The target was a MaoC-like domain-containing protein from a Chloroflexota bacterium: MEKVIFEEVATGQPLPLLSFHLSRDDVISFHHTVGNRRHDFVSPVMVLAIAMSKMTEVMPLPFSTLHVGQQLAWYSPVLIDDHLNGQFILRNRRHSENSIFHYFDLEISKSGKLIADGKITLQTEA

The starting binder was a nanobody, numbered here sequentially along its chain: QVQLQESGGGSVQAGGSLTLSCAASGYTYGIYTTGWFRQAPGKENEGVAAIITFSGSTTYADSVKGRFTISRDNAKDTVYLRMNSLKPEDTAIYYCASWYLVFGGDGGERYWGQGTQVTVSS

Predicted structure:
């Protein structure tokens, strides 16, 4: 798969469509990582973590990158073994002294229906 | 608050190997990326390798690809950097760092260890 170059993404440019399967193994792995004793449900944080992880595989981030803001609005339930699609869209970049702030929208769908949307803010060094 | 402790540094001859460890404690609610940075005398700090502890996804600096491997043991909250085929230019203080992938208090924070010296002689 051809990689997206983070610094070359234009305002308004959608990133490649991401596909993720919420396998039981991934659900168990997530809950183990965050220290939950129960591993049998899907949480909104898990979906965001998978989306972010897959985004970094398509668009490697500079080592200086910090995740400084996030919002997620959830409209429909998600179950183990669901198949989701996600798309990040760069909305804006703002320069402030030694930092650049990158504002992404995130849209998550199941079977073509929007089930969540979010706003992700990344900070890098200028 | 997050505490990171590096270990495994030392002196080796060129071509040798070392494994660094980063033991973490005090994580708050969230998903972290953990990685290694290094600083040689007179040079700027540079990223070496990082791993998203949740997914195991890794990133490497071009200068270390094929020689270094980052890995994790989530049961022990420990991240490892296996360094093979070491070169004199790998000589540096190696710092473990951790930062949020998702959710993190105020966000934007990077937590640092104290560093461990790696010296590679020719």

The site had three parts. Target helices supplied a largely hydrophobic surface, including Phe30, Val34, Leu48, Ala49 and Met52, alongside polar Ser53 and Glu57. A loop carried Phe63 to Thr65, and a strand ran on from Leu66 to Gln70. The nanobody's CDR1 and CDR2 met the helices, CDR2 and the framework met Phe63, and CDR3 reached all three parts. Every structure and binding effect described here is a computed prediction and may be mistaken.

Each round swapped nanobody residues in the reference, meaning the best design so far. The first tried Ala50Ser + Leu101Ile. Ala50 in CDR2 had rested on the target's Phe63, while Leu101 in CDR3 lay against Met52 and hydrogen-bonded to His67 through its backbone. The variant was a far poorer predicted binder. It had no reliable placement on the target, so new contacts could not be read. A hydroxyl beside an aromatic ring, or branching closer to the backbone at 101, may have spoiled the fit.

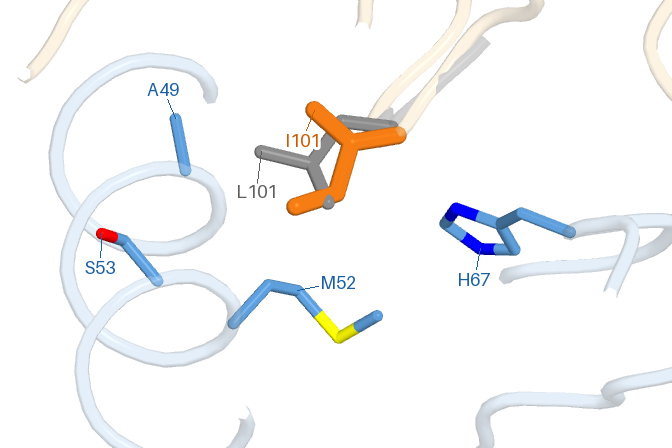
Leu101Ile near target Ala49, Met52, Ser53 and His67, with the old side chain in gray, the new one in orange and target residues in blue. Throughout, dashed lines are the polar contacts of just the one model drawn; a bond that most other predictions lack is treated as absent in the text.

Round two brought Ser57Thr + Glu109Lys. Ser57 in CDR2 had only grazed the target's Ser53, Thr56 and Glu57, and Glu109 in CDR3 had skimmed Leu66. Predicted affinity was higher, and this became the reference. Thr57 hydrogen-bonded to target Ser53 and Glu57 and also leaned on the latter, while Lys109 stayed peripheral. Threonine's extra methyl may have steadied its hydroxyl, although the charge reversal at 109 could also have contributed.

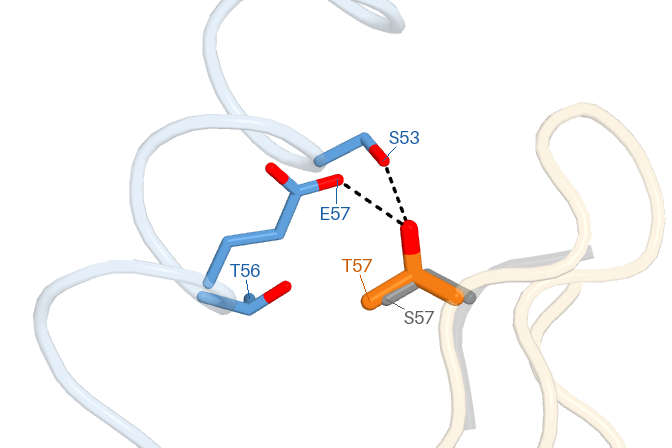
Ser57Thr beside target Ser53, Thr56 and Glu57.

Next came Tyr29Lys + Gly108Asn. Tyr29 in CDR1 had brushed the target's Val45, and Gly108 in CDR3 had shared a backbone-to-backbone hydrogen bond with His67. The pair was predicted to diminish binding and was dropped. Lys29 settled against target Val34, and Asn108 still bonded to the His67 backbone. Perhaps the loop needed glycine's flexibility, or the lysine's charge sat badly near a hydrophobic surface.

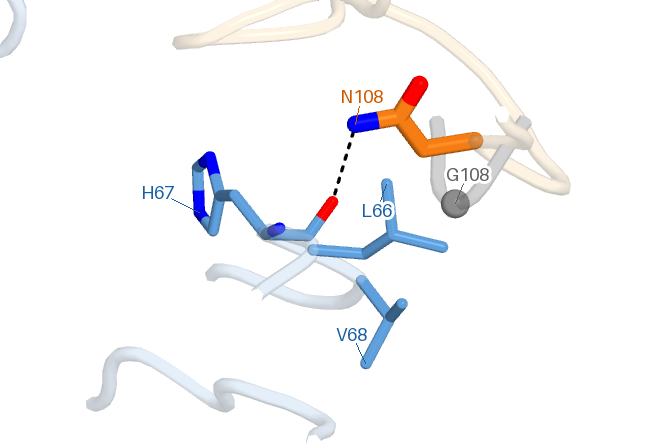
Gly108Asn next to target Leu66, His67 and Val68.

Round four combined Gly108Met + Arg110Trp. Gly108 had paired with the target's His67, and Arg110, also in CDR3, had hydrogen-bonded to the backbone of Phe63, Ser64 and Thr65 while lying on Leu66. Predicted affinity was much lower, and the docking became uncertain. Tryptophan cannot reproduce arginine's fan of hydrogen-bond donors, and methionine may have crowded the strand.

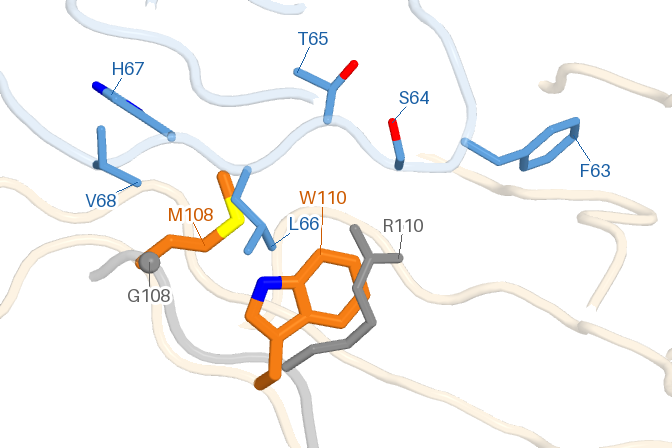
Arg110Trp + Gly108Met laid onto the earlier design's pose, with target Phe63 through Val68.

In round five, Val102Lys + Phe103Ser altered two neighbors in CDR3. Val102 had nestled against the target's Leu48 and Ala49, and Phe103 had stretched along the strand from His67 to Gln70. The result was a much poorer predicted binder, with no dependable binding position. Putting a charge into a hydrophobic contact while removing a large ring probably cost too much nonpolar packing.

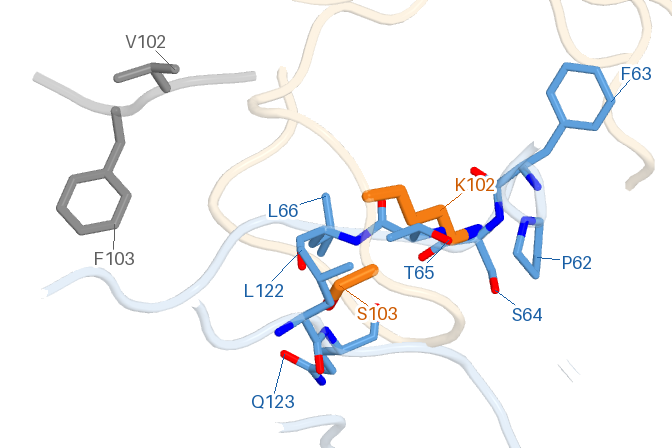
Phe103Ser + Val102Lys laid onto the earlier design's pose, with target Pro62 through Leu66, Leu122 and Gln123.

Round six made a single swap, Phe103Ile, replacing the ring that had covered target His67 to Gln70. This was predicted to diminish binding, so phenylalanine stayed. Ile103 made a backbone hydrogen bond to Gln70 but no longer packed along the strand. Elsewhere, the nanobody's Ile52 gained contact with target Thr56, and its Ile31 lost Val34. In this setting, the smaller side chain apparently did not fill the space the ring had left.

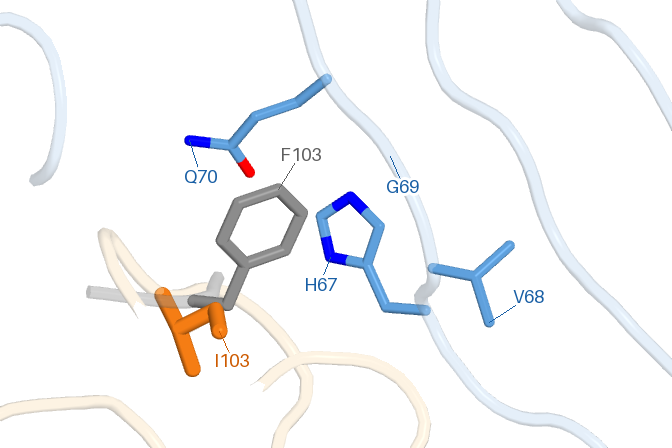
Phe103Ile alongside target His67, Val68, Gly69 and Gln70.

Phe54Val + Phe103Lys followed. Phe54 in CDR2 had sat among the target's Phe30, Ala49 and Ile50, and Phe103 had lain along the strand. Predicted affinity fell sharply, and no convincing complex emerged. Valine may have been too short for the helical patch and lysine a poor cover for the strand, but their effects could not be separated.

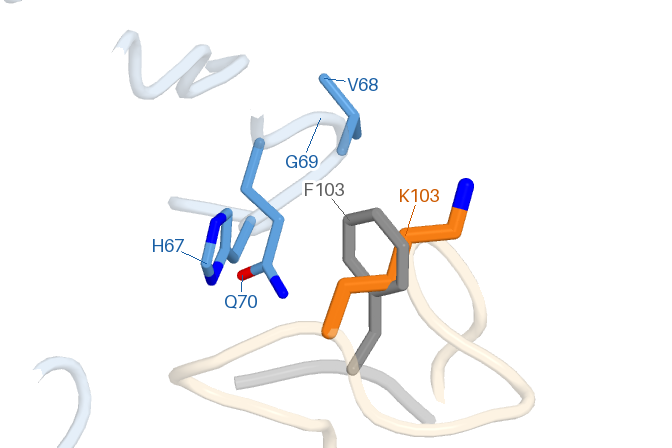
Phe103Lys with target His67 through Gln70.

Round eight tried Ile31Val in CDR1, where isoleucine had touched the target's Phe30, Thr33, Val34 and Ala49. The variant was a better predicted binder and took over as the reference. Val31 kept Phe30 and Ala49, while the nanobody's Phe54 picked up target Thr33 and Ser53. Trimming one carbon seems to have let that nearby ring seat more fully, a reminder that a swap can act through a neighbor.

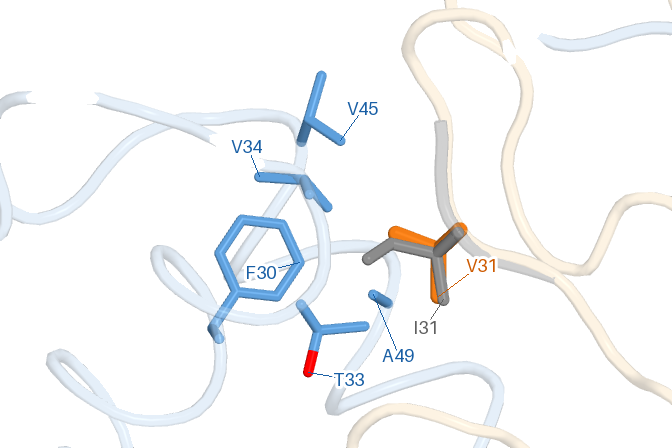
Ile31Val among target Phe30, Thr33, Val34, Val45 and Ala49.

Round nine paired Phe103Ile + Gly104Ile. In the reference, Phe103 had packed along target His67 to Gln70 and made a backbone hydrogen bond to Gln70, while Gly104 had no lasting contact. Together they were predicted to boost binding, and both were carried forward. Ile103 now kept the ring's packing and the hydrogen bond, and Ile104 just reached target Val45. Replacing glycine may have stiffened the loop so that isoleucine could fit at 103. However, Val31 had also arrived since round six, so the difference could not be assigned to Ile104 alone.

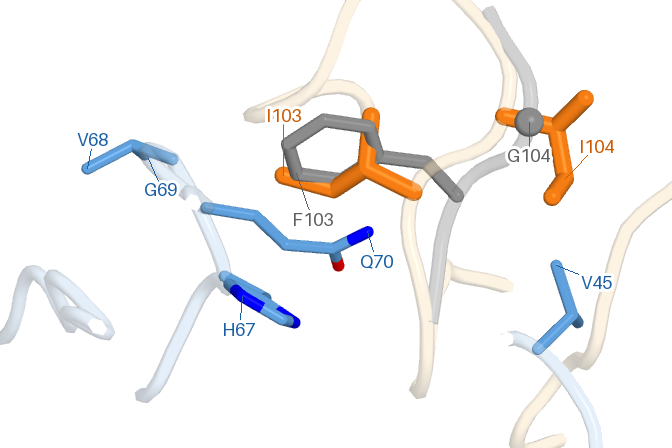
Phe103Ile + Gly104Ile near target Val45 and His67 through Gln70.

Gly108Asp + Arg110Ile made up round ten. Gly108 had bonded to the backbone of target His67, and Arg110 had held the Phe63 to Thr65 loop and rested on Leu66. This was a far poorer predicted binder, whose position on the target was unresolved. Isoleucine has no side-chain donors for the loop, and aspartate may have been repelled by the strand's carbonyl oxygens.

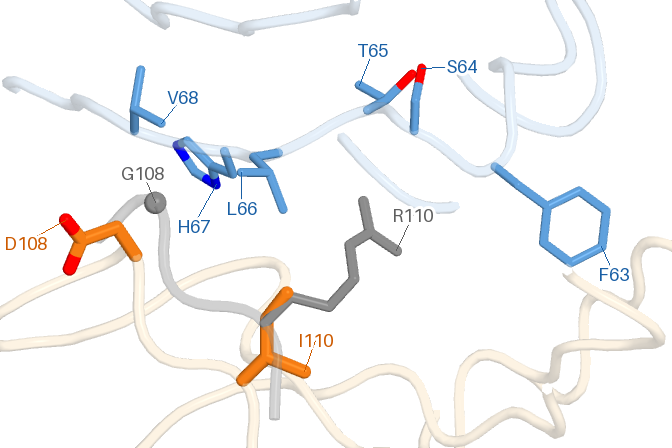
Arg110Ile + Gly108Asp beside target Phe63 through Val68.

Round eleven tested Leu101Val + Arg110Leu. Leu101 had contacted the target's Ala49 and Met52 and bonded through its backbone to His67, while Arg110 had engaged the loop and Leu66. The swaps were predicted to diminish binding greatly, leaving no trustworthy docked structure. Valine probably lacked the reach of Leu101, and leucine at 110 could at most have replaced the nonpolar part of arginine's role.

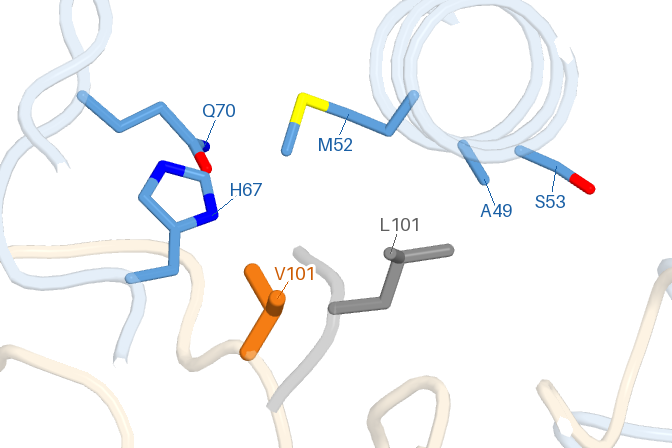
Leu101Val laid onto the earlier design's pose, with target Ala49, Met52, Ser53, His67 and Gln70.

Ile103Arg was the only swap in round twelve. Isoleucine had lined target His67 to Gln70, with a backbone hydrogen bond to Gln70. Predicted affinity was lower. Arg103 kept that bond and packed on His67 and Val68, but no longer on Gly69 or Gln70, and the nanobody's Thr57 stopped leaning on target Glu57. A long, charged side chain apparently covered this stretch less well.

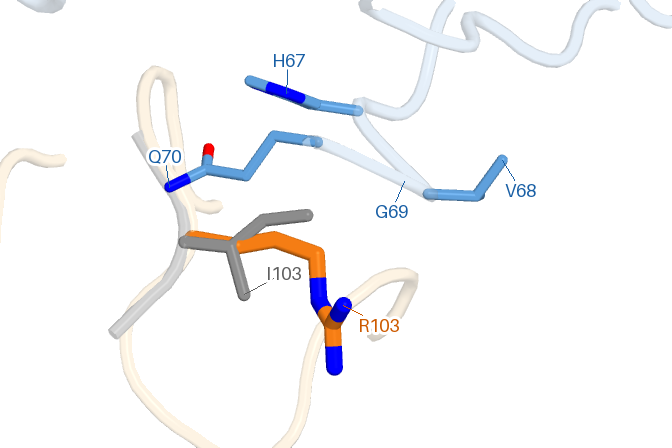
Ile103Arg against target His67 through Gln70.

Round thirteen introduced Ile103Phe + Arg110Ile. Ile103 had followed the target's strand, and Arg110 had bonded to the loop backbone while touching Leu66. The pair gave a much poorer predicted binder. Phe103 reproduced isoleucine's contacts and Ile110 still met Leu66, but the hydrogen bonds to Phe63, Ser64 and Thr65 were gone. The nanobody's Phe54 also slipped off target Ser53. The missing hydrogen bonds were the likeliest cause, though the arginine swap was not tested alone.

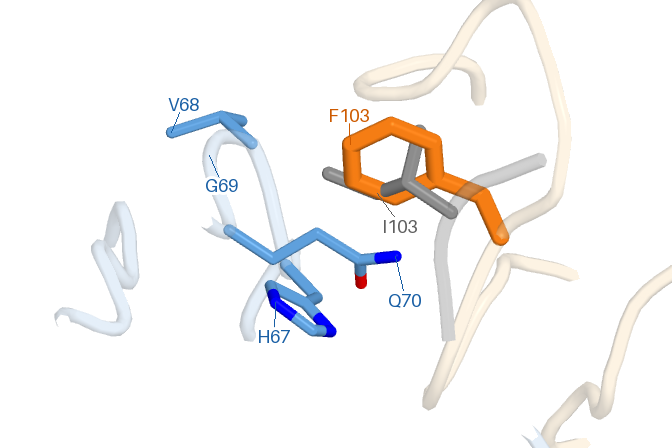
Ile103Phe along target His67 through Gln70.

Then came Val102Asn + Gly107Ala, both in CDR3. Val102 had packed against the target's Leu48 and Ala49, and Gly107 had lightly touched His67. Predicted affinity was far lower, and the nanobody found no clear seat. As in round five, a polar residue faced a hydrophobic patch, which may have been costly. Alanine at 107 could also have restricted the loop.

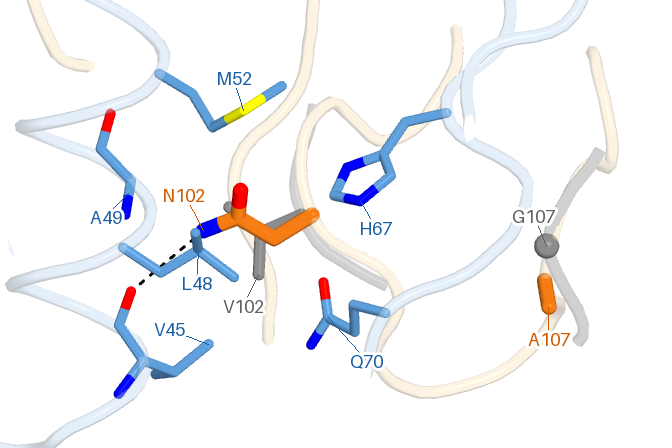
Val102Asn + Gly107Ala near target Val45, Leu48, Ala49, Met52, His67 and Gln70.

Round fifteen tried Val31Ala, at a residue that had rested on the target's Phe30 and Ala49. It was predicted to diminish binding. Ala31 made only glancing contact with those residues and Val34. Taken with round eight, this suggested a preferred size: isoleucine crowded the spot, alanine underfilled it, and valine fitted.

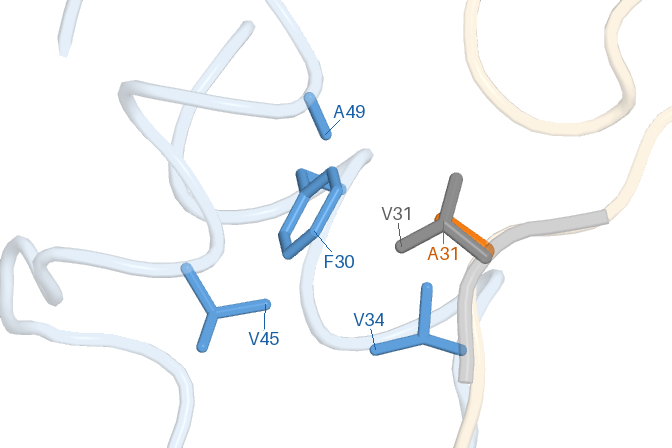
Val31Ala among target Phe30, Val34, Val45 and Ala49.

Round sixteen joined Ser55Asp + Trp99Tyr. Ser55 in CDR2 had hydrogen-bonded to the target's Ser53, and Trp99 in CDR3 had lain on Leu66. The variant was a far poorer predicted binder. Yet both new residues kept those contacts. The nanobody's Arg110 gained packing on target Ser64, and its Ile103 lost packing on Gln70. These small shifts did not explain so large a drop, though an acid near target Glu57 or a smaller ring on Leu66 may have mattered.

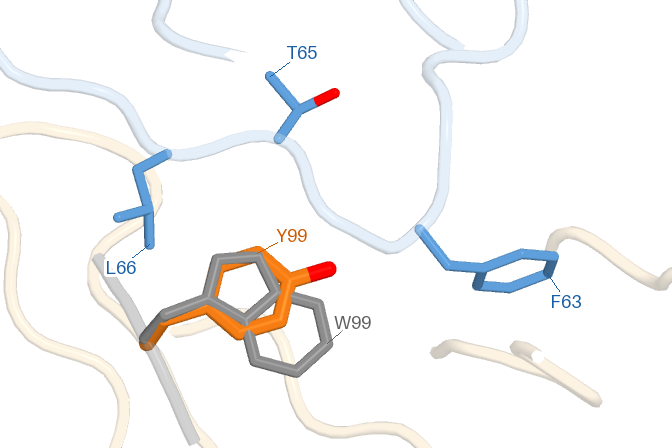
Trp99Tyr with target Phe63, Thr65 and Leu66.

Lys109Met + Arg110Glu formed round seventeen. Lys109 had only skimmed the target's Leu66, whereas Arg110 had packed on it and bonded to the loop backbone. Predicted affinity dropped steeply, and no binding arrangement could be trusted. Glutamate probably faced carbonyl oxygens with acceptors of its own where arginine had offered donors, although the methionine may have contributed.

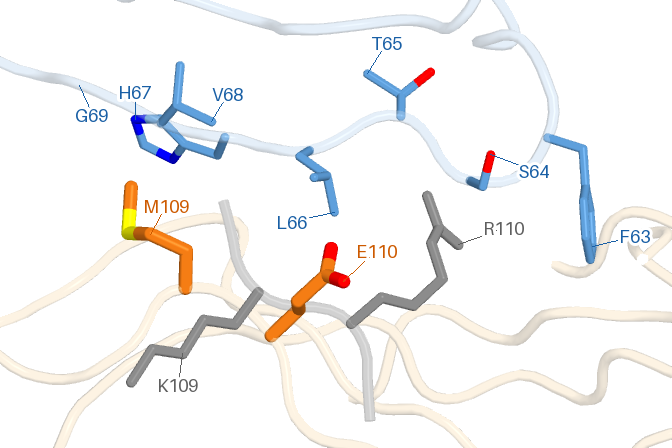
Arg110Glu + Lys109Met beside target Phe63 through Gly69.

The best design overall was the reference from round nine, carrying Ile31Val + Ser57Thr + Phe103Ile + Gly104Ile + Glu109Lys. It was a far better predicted binder than the starting nanobody, with a confidently modelled interface.

Its sequence was: QVQLQESGGGSVQAGGSLTLSCAASGYTYGVYTTGWFRQAPGKENEGVAAIITFSGTTTYADSVKGRFTISRDNAKDTVYLRMNSLKPEDTAIYYCASWYLVIIGDGGKRYWGQGTQVTVSS

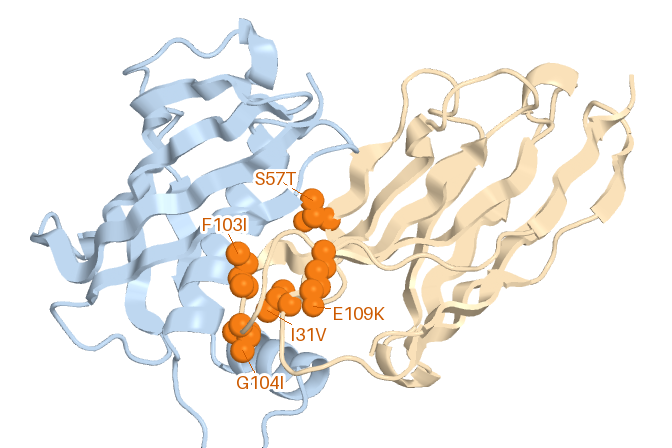
The whole final complex, with the target in pale blue, the nanobody in pale orange and side chains that differ from the start as orange spheres.

On the target's helices, the predictions favored well-fitted hydrophobic side chains. The nanobody's Val31 suited Phe30 and Ala49, with Phe54 filling the surface alongside, while Leu101 and Val102 covered Leu48, Ala49 and Met52. At the polar edge, they favored small hydroxyl residues, with Ser55 and Thr57 bonding to target Ser53 and Thr57 also to Glu57.

Along the strand, the predictions favored backbone hydrogen bonds from nanobody positions 101, 103 and 108, with glycine at 108 and Trp99 over target Leu66. Position 103 did best with a hydrophobe, and isoleucine came out ahead only alongside Ile104 and Val31. At the target's loop, the nanobody's Phe37, Ala50 and Thr59 enclosed Phe63, and Arg110 supplied donors to the backbone. Every variant lacking that arginine was a far poorer predicted binder, though each carried a second swap. With the same caution about paired swaps, the predictions argued against polar or charged side chains at 102 and 103, any side chain at 108, and shrinking or reshaping Phe54 and Leu101.